Side-chain replacements in a minibinder against a bacterial DUF4145 domain-containing protein

The binder covers a largely hydrophobic surface of a bacterial DUF4145 domain-containing protein, formed by several helices and the loop at the end of the chain. The binder itself has 92 residues and three helices.

Target sequence: MEYVISKIDAAVDQLDWSIRLFLDHQAYVPAITLAGAAEGIIGEPLSDQSAFALLKKKLSSQFGLLENVVNQSHLNKARNWLKHWKGLSDKETVSLELETEAIQYIVRAVASLVAHDRSLPSEAPRFFEWLSSNRTDLYQITCFKPSAEPI

Starting binder sequence: MSILDLIELIARIFATLLKSIINKDIFKGKPFTEEDKEFLKLIAEVMTGAFYDMFSKNRSPEEKEELKKRLEEVWEEEYERIVEEQEEKQKQ

The predicted pose of the binder on its target:
């Protein structure tokens, strides 16, 4: 049976499953892969207009250090390593904080959907509720709390 | 969670991740100078503008003003926190 899907539907579906894998199975490796794929589908406008891309562009001629701060290889390290092994220069093993990496890619993909004013994954409220309860270290504010209302 | 609340949360998570990169890669083992403060302030200003450009599309004028205010607060707070941490390290 053939299915008709759009690129955004595919990205949202992959991100929903990334969140389920993350929350219900602690399966961070596949969560990274699916969230990274979702961002890749959505991310062309975000990559051109992303906070990191604009920072890199504005400061690169003056300091050079910007390329080290927002280097695309640093931002995409986990996703790219998990997709393929690029020969002898690509290490067989890697050291990653997998939960934090998965959170990063999920949030990046959600940010891309928000930037495009698109429907969010149905699992997004559950993810951000979990995040607000379990990883307060990632947004260090004492007076801000996510709303209890669905996204 | 309103859309502005979600955008602010996203910005705060990105700020925390950027701080980790800055501390690991830029200031590791170095004296913290006034030039470094100017660099951090420039980063905060660029990030505020970039997030505003990214997320202000299709927002009402009232939402755009509120968004800009929230984003300025996020990045200014992160700037201040990094500066405080670096200055405390120099007292040791």
């Amino acid at each position: 049976m053939e299915y008709v899907i759009s690129k955004i539907d595919a990205a949202v579906d992959q991100l929903d499953w990334s969140i389920r894998l993350f929350l219900d199975h602690q399966a961070y490796v596949p969560a990274i892969t699916l969230a990274g794929a979702a961002e890749g589908i959505i991310g062309e406008p975000l990559s051109d207009q992303s906070a990191f891309a604009l920072l890199k562009k504005k400061l690169s001629s003056q300091f050079g250090l910007l390329e080290n701060v927002v280097n695309q290889s640093h931002l995409n390290k986990a996703r790219n390593w998990l997709k393929h092994w690029k020969g002898l220069s690509d290490k067989e093993t890697v050291s990653l904080e997998l939960e934090t990496e998965a959170i990063q890619y999920i949030v990046r993909a959600v940010a891309s959907l928000v930037a495009h004013d698109r429907s969010l994954p149905s699992e997004a409220p559950r993810f951000f509720e979990w995040l607000s309860s379990n990883r307060t270290d990632l947004y260090q504010i004492t007076c801000f709390k996510p709303s209890a209302e669905p996204i | 969670m309103s859309i502005l609340d979600l955008i602010e949360l996203i910005a705060r998570i990105f700020a925390t991740l950027l701080k980790s990169i800055i501390n690991k890669d830029i200031f590791k083992g170095k004296p913290f100078t006034e030039e470094d403060k100017e660099f951090l302030k420039l980063i905060a200003e660029v990030m505020t503008g970039a997030f505003y450009d990214m997320f202000s599309k299709n927002r009402s004028p009232e939402e755009k003003e509120e968004l800009k205010k929230r984003l300025e607060e996020v990045w200014e707070e992160e700037y201040e926190r990094i500066v405080e941490e670096q200055e405390e390290k120099q007292k040791q």

All structures and binding effects described here are computed, and none has been checked by experiment. Each mutant is built on and compared with the template, meaning the best design so far.

1. The predicted verdict on R12E in the binder is much worse binding. In the template, R12 on the first helix lies against target Y139. The mutant cannot be placed reliably on the target, so its contacts are unknown. Glutamate may be too short to cover the ring as arginine does, or its charge may be unsuitable. R12 stays.

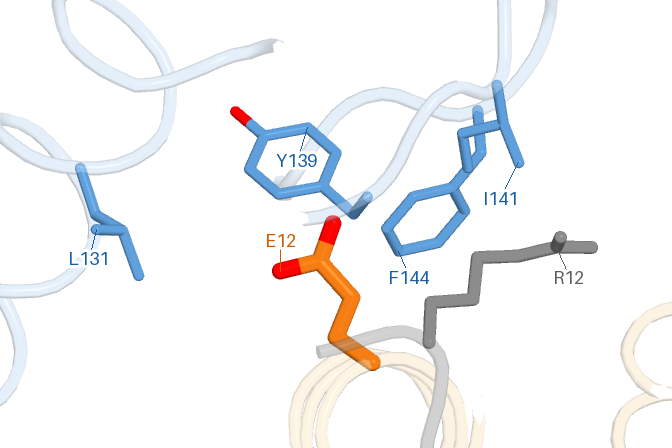
R12E laid onto the template's pose near target Y139 and F144, with the old side chain gray, the new one orange and target residues blue. Only one of the repeated predictions is pictured each time, with dashes for its possible hydrogen bonds; the text goes by what most predictions agree on, which may be fewer bonds.

2. With F55R, modelled binding comes out far weaker than for the template. F55, on the binder's second helix, rests on target A111, V114 and A115, whereas the mutant finds no dependable binding position. This nonpolar patch probably cannot compensate for burying a charge. F55 is retained.

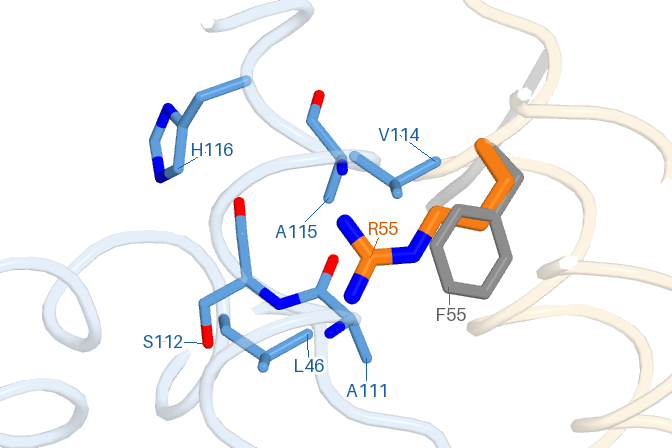
F55R laid onto the template's pose, beside target A111, V114 and A115.

3. The change is L17R, and the predicted hold on the target is much tighter. L17, on the first helix, touches target Q104. Arginine keeps that contact and adds a salt bridge to target E101, suggesting that this polar area favors a long, charged side chain. The binder also shifts: its E77 meets target I141, its F14 leaves target F52 and V107, and its I26 leaves target V69. The gain may therefore involve more than the bridge. This mutant becomes the template.

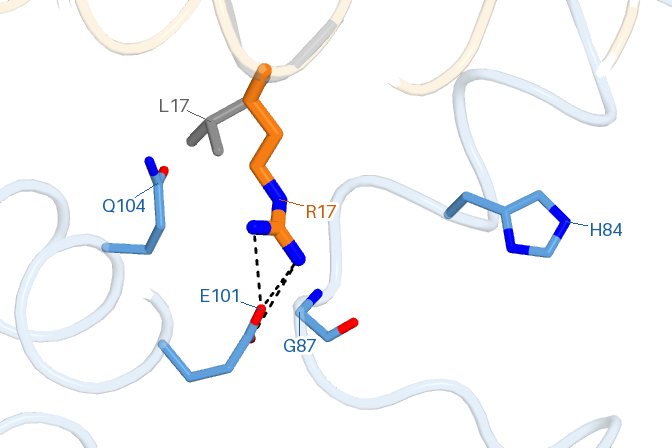
L17R near target E101 and Q104, with the earlier binder laid onto the new pose.

4. The pair I13M and F14M is worth a look, because it impairs predicted binding. On the first helix, M13 keeps isoleucine's contact with target V107 and also reaches L131, L138 and Y139, while position 14 trades target R108 for W85. Flexible methionines may fit less firmly than a branched chain and a ring, though their separate effects are unknown. Neither is kept.

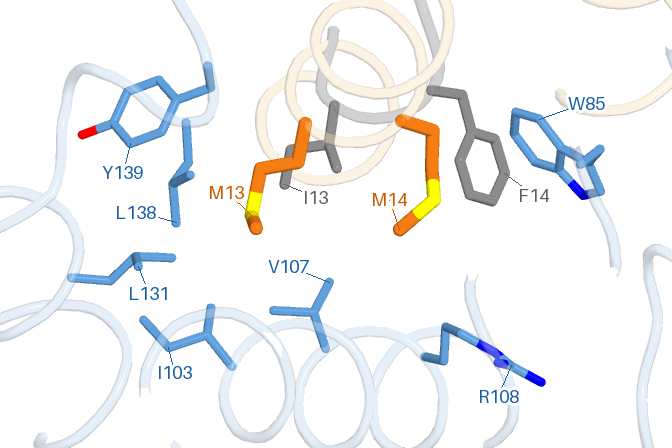
I13M and F14M among target W85, V107, R108, L131, L138 and Y139.

5. For L6F with L9M, the computed verdict is much worse binding. On the first helix, M9 touches target F128 and Y139 just as leucine does. Position 6 changes more, spreading from target F128 to L120, A124 and P125 as well. The ring may be too bulky for a site that suits leucine, but M9 could share the blame. The template stands.

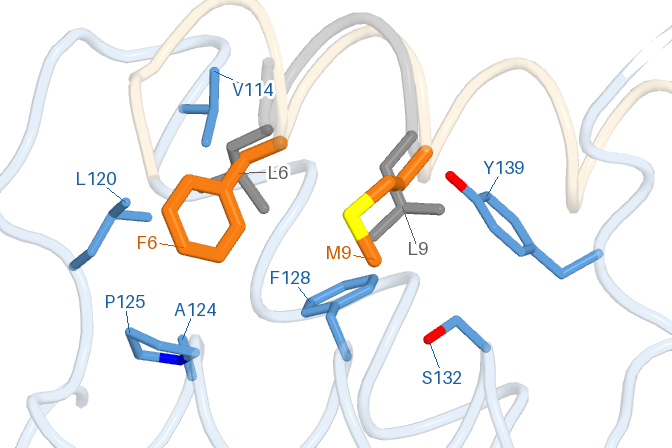
L6F and L9M beside target L120, A124, P125, F128 and Y139.

6. With L18M and E80K, predicted binding is about equal to the template's. L18 on the first helix only grazes target W81, and M18 has no lasting partner. Position 80, on the third helix, makes no stable contact with either charge. Such slight involvement probably explains the result, and neither replacement is carried forward.

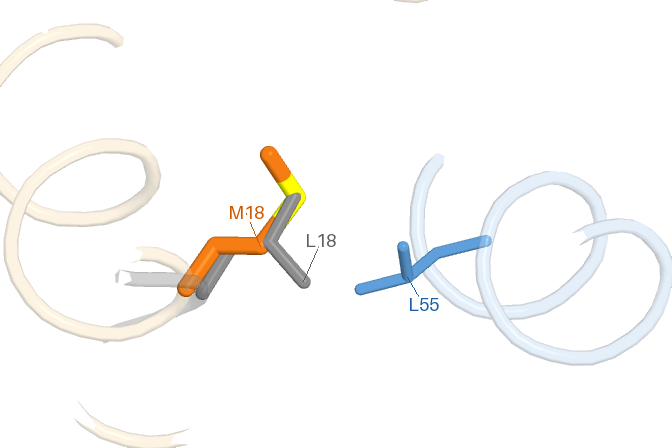
L18M near target L55, with the earlier binder laid onto the new pose.

7. The replacement is L9K, and the modelled hold is looser. Binder L9 sits against target F128 and Y139. Lysine keeps Y139 and forms a hydrogen bond to target S132, but gives up F128. Neither that bond nor a new salt bridge from binder D53 to target K58 appears to repay placing a charge among aromatic rings. L9 stays.

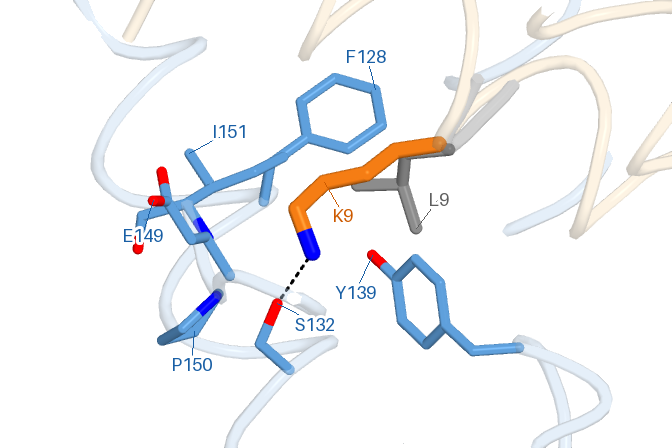
L9K beside target F128, S132 and Y139.

8. M54Y merits a look, because it leaves expected binding about where it is. M54, on the second helix, brushes target A51 and A115, while tyrosine lies against P45, L46 and A115. There seems to be room for a ring here, but the added contact brings no clear benefit. The template keeps M54.

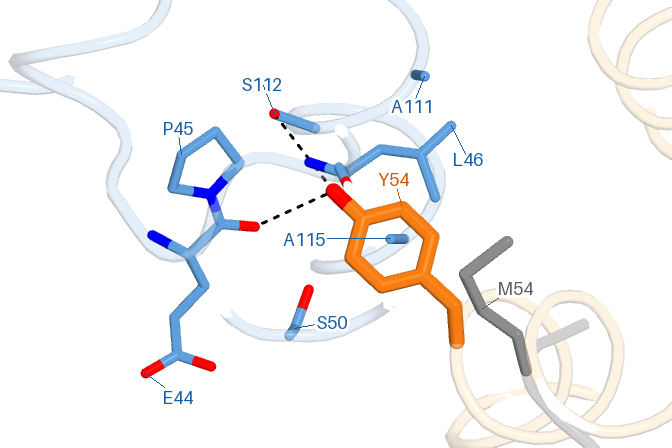
M54Y near target P45, L46 and A115.

9. The predicted verdict on R17S with M47L is worse binding. Serine loses arginine's salt bridge to target E101 and scarcely reaches Q104. On the second helix, position 47 exchanges target W85 for L59. The loss fits a need for reach and charge at position 17, although M47L may contribute. Both are dropped.

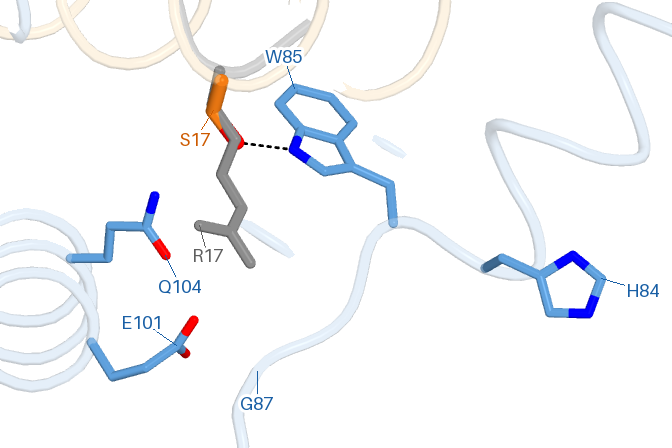
R17S near target W85, E101 and Q104.

10. With V46E and K89A, computed binding comes out stronger than for the template. V46, on the second helix, has no consistent partner in the template, whereas glutamate forms a salt bridge with target K58. Position 89, on the third helix, has no stable contact before or after. The binder shifts, bringing its L18, I26 and I43 against target L55, L59 and K58, respectively, and parting its E77 from target I141. V46E is the likelier cause, but it is not tested alone. Both replacements enter the template.

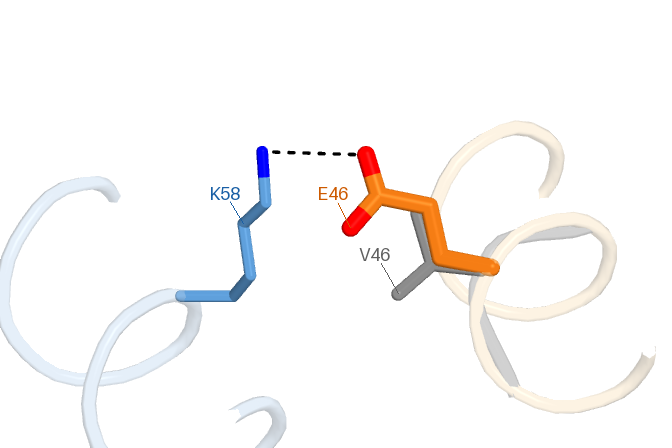
V46E and target K58, with the earlier binder laid onto the new pose.

11. The changes are L6F and D36L, and the predicted hold is far looser. F6 adds target L120 and A124 to leucine's contact with F128. On the second helix, L36 reaches target F63, where aspartate has no regular partner. The binder moves, and its R12, L18 and I21 lose target F144, L55 and H74, respectively. A second large loss involving L6F casts suspicion on the ring, without isolating it. The template is unchanged.

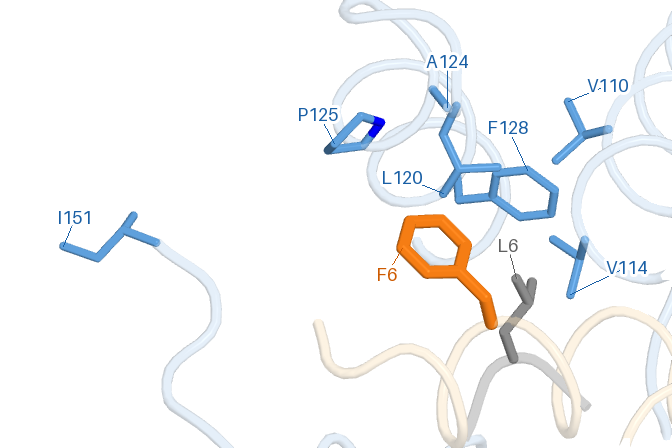
L6F among target L120, A124 and F128.

12. I43Q is worth noting, because it hardly moves modelled binding. I43, on the second helix, leans on target K58, while glutamine hydrogen-bonds to target Q62. Binder M47 takes up contact with K58, and other contacts come and go, so gains and losses plausibly cancel. I43 remains.

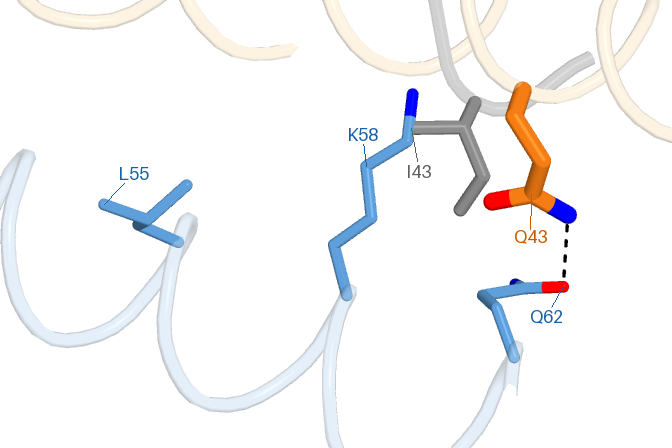
I43Q beside target L55, K58 and Q62.

13. For D5Y with F55I, the computed verdict is much worse binding. In the template, D5 on the first helix only skims target F144 and S147, while F55 covers A111, V114 and A115. The mutant gives no trustworthy arrangement from which to read contacts. Given the similar result for F55R, loss of the phenyl ring is a reasonable explanation, though D5Y cannot be cleared. Neither is adopted.

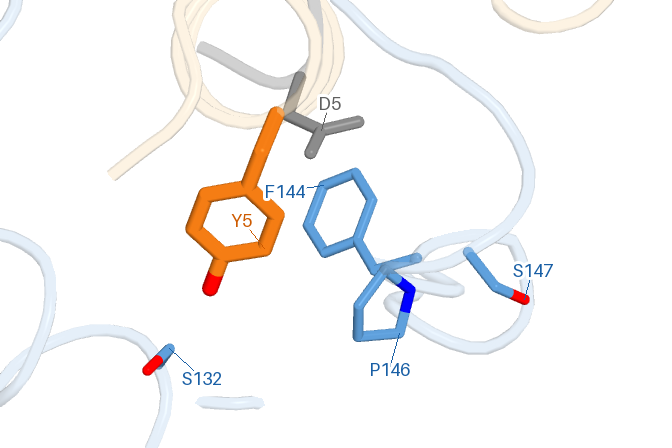
D5Y near target F144, P146 and S147.

14. With I7M and E8V, expected binding roughly matches the template's. On the first helix, M7 preserves isoleucine's contact with target V114, but V8 loses glutamate's contact with target F144. The binder shifts, and its L9 and R12 also leave F144, which suggests that these contacts with the ring are dispensable. The template stays as it is.

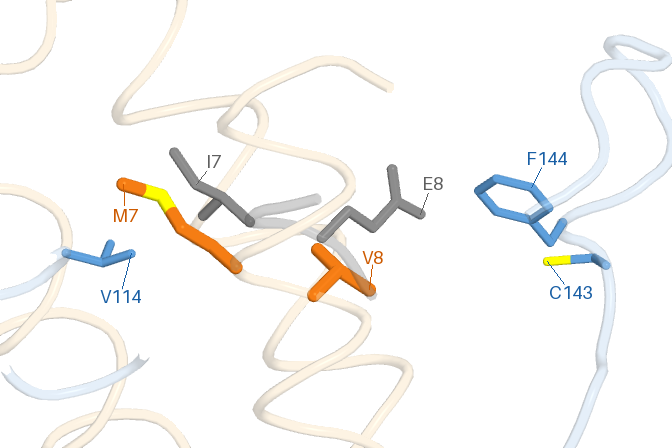
I7M and E8V beside target V114, C143 and F144.

15. The replacements are I13V and E46H, and the predicted hold is neither tighter nor looser. The smaller V13 keeps target V107 but loses Y139. H46 gives up the salt bridge to target K58, instead touching S50 and A51 and hydrogen-bonding to the S50 backbone. Another polar interaction can apparently stand in for the bridge, at least alongside V13. Neither replacement is kept.

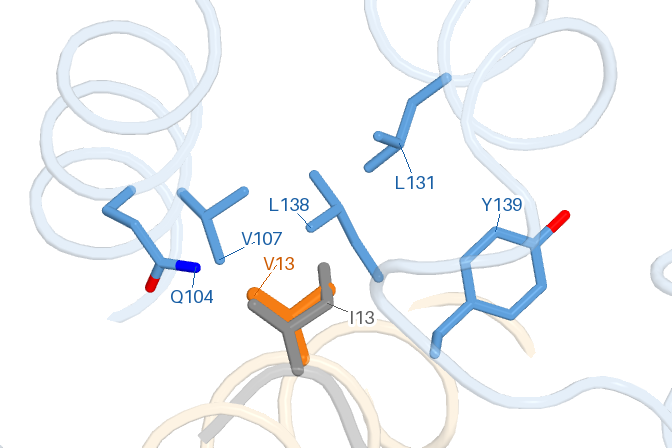
I13V near target V107, L138 and Y139.

16. D5F with E77Y deserves a look, because it impairs modelled binding. F5 loses aspartate's faint contacts with target F144 and S147. On the third helix, position 77 moves from target C143 to a hydrogen bond with T142. Elsewhere, binder E8 and R12 leave target F144 and binder M54 leaves A115, while other contacts form. These exchanges do not single out a cause, and the mutant is set aside.

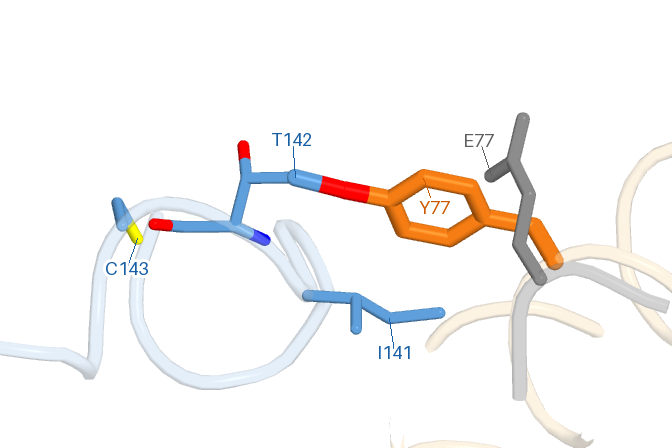
E77Y beside target I141, T142 and C143.

The best design overall is mutant 10, which carries L17R, V46E and K89A. It is predicted to bind far better than the start, and its interface is modelled with confidence.

Final binder sequence: MSILDLIELIARIFATRLKSIINKDIFKGKPFTEEDKEFLKLIAEEMTGAFYDMFSKNRSPEEKEELKKRLEEVWEEEYERIVEEQEEAQKQ

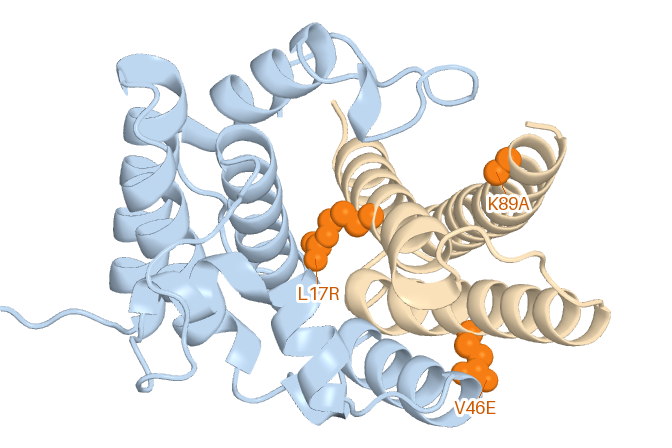
The whole final complex, with the target pale blue, the binder pale orange and side chains that differ from the start as orange spheres.

The predictions favor a closely fitted hydrophobic center. Binder position 55 does best as phenylalanine over target A111, V114 and A115, and positions 6 and 9 as leucines against target F128. Binder I10 and I13 cover target V107, and arginine is strongly preferred to glutamate at position 12, beside target Y139. Binder positions 7, 8, 43 and 54 tolerate the alternatives tried.

Around that center, the predictions favor polar side chains with reach: arginine at position 17, and glutamate or perhaps histidine at 46. Their partners depend on how the binder sits. In the final model, binder E46 pairs with target K58, but R17 rests on target Q104 near the like-charged R108 and no longer bridges to E101.

The predictions argue against a positive charge at binder position 9 or 55 and a negative one at 12. Less certainly, since the evidence comes from paired replacements, they also disfavor rings at 5 and 6, methionines at both 13 and 14, serine at 17 and isoleucine at 55. Touching more of this target does not by itself improve predicted binding.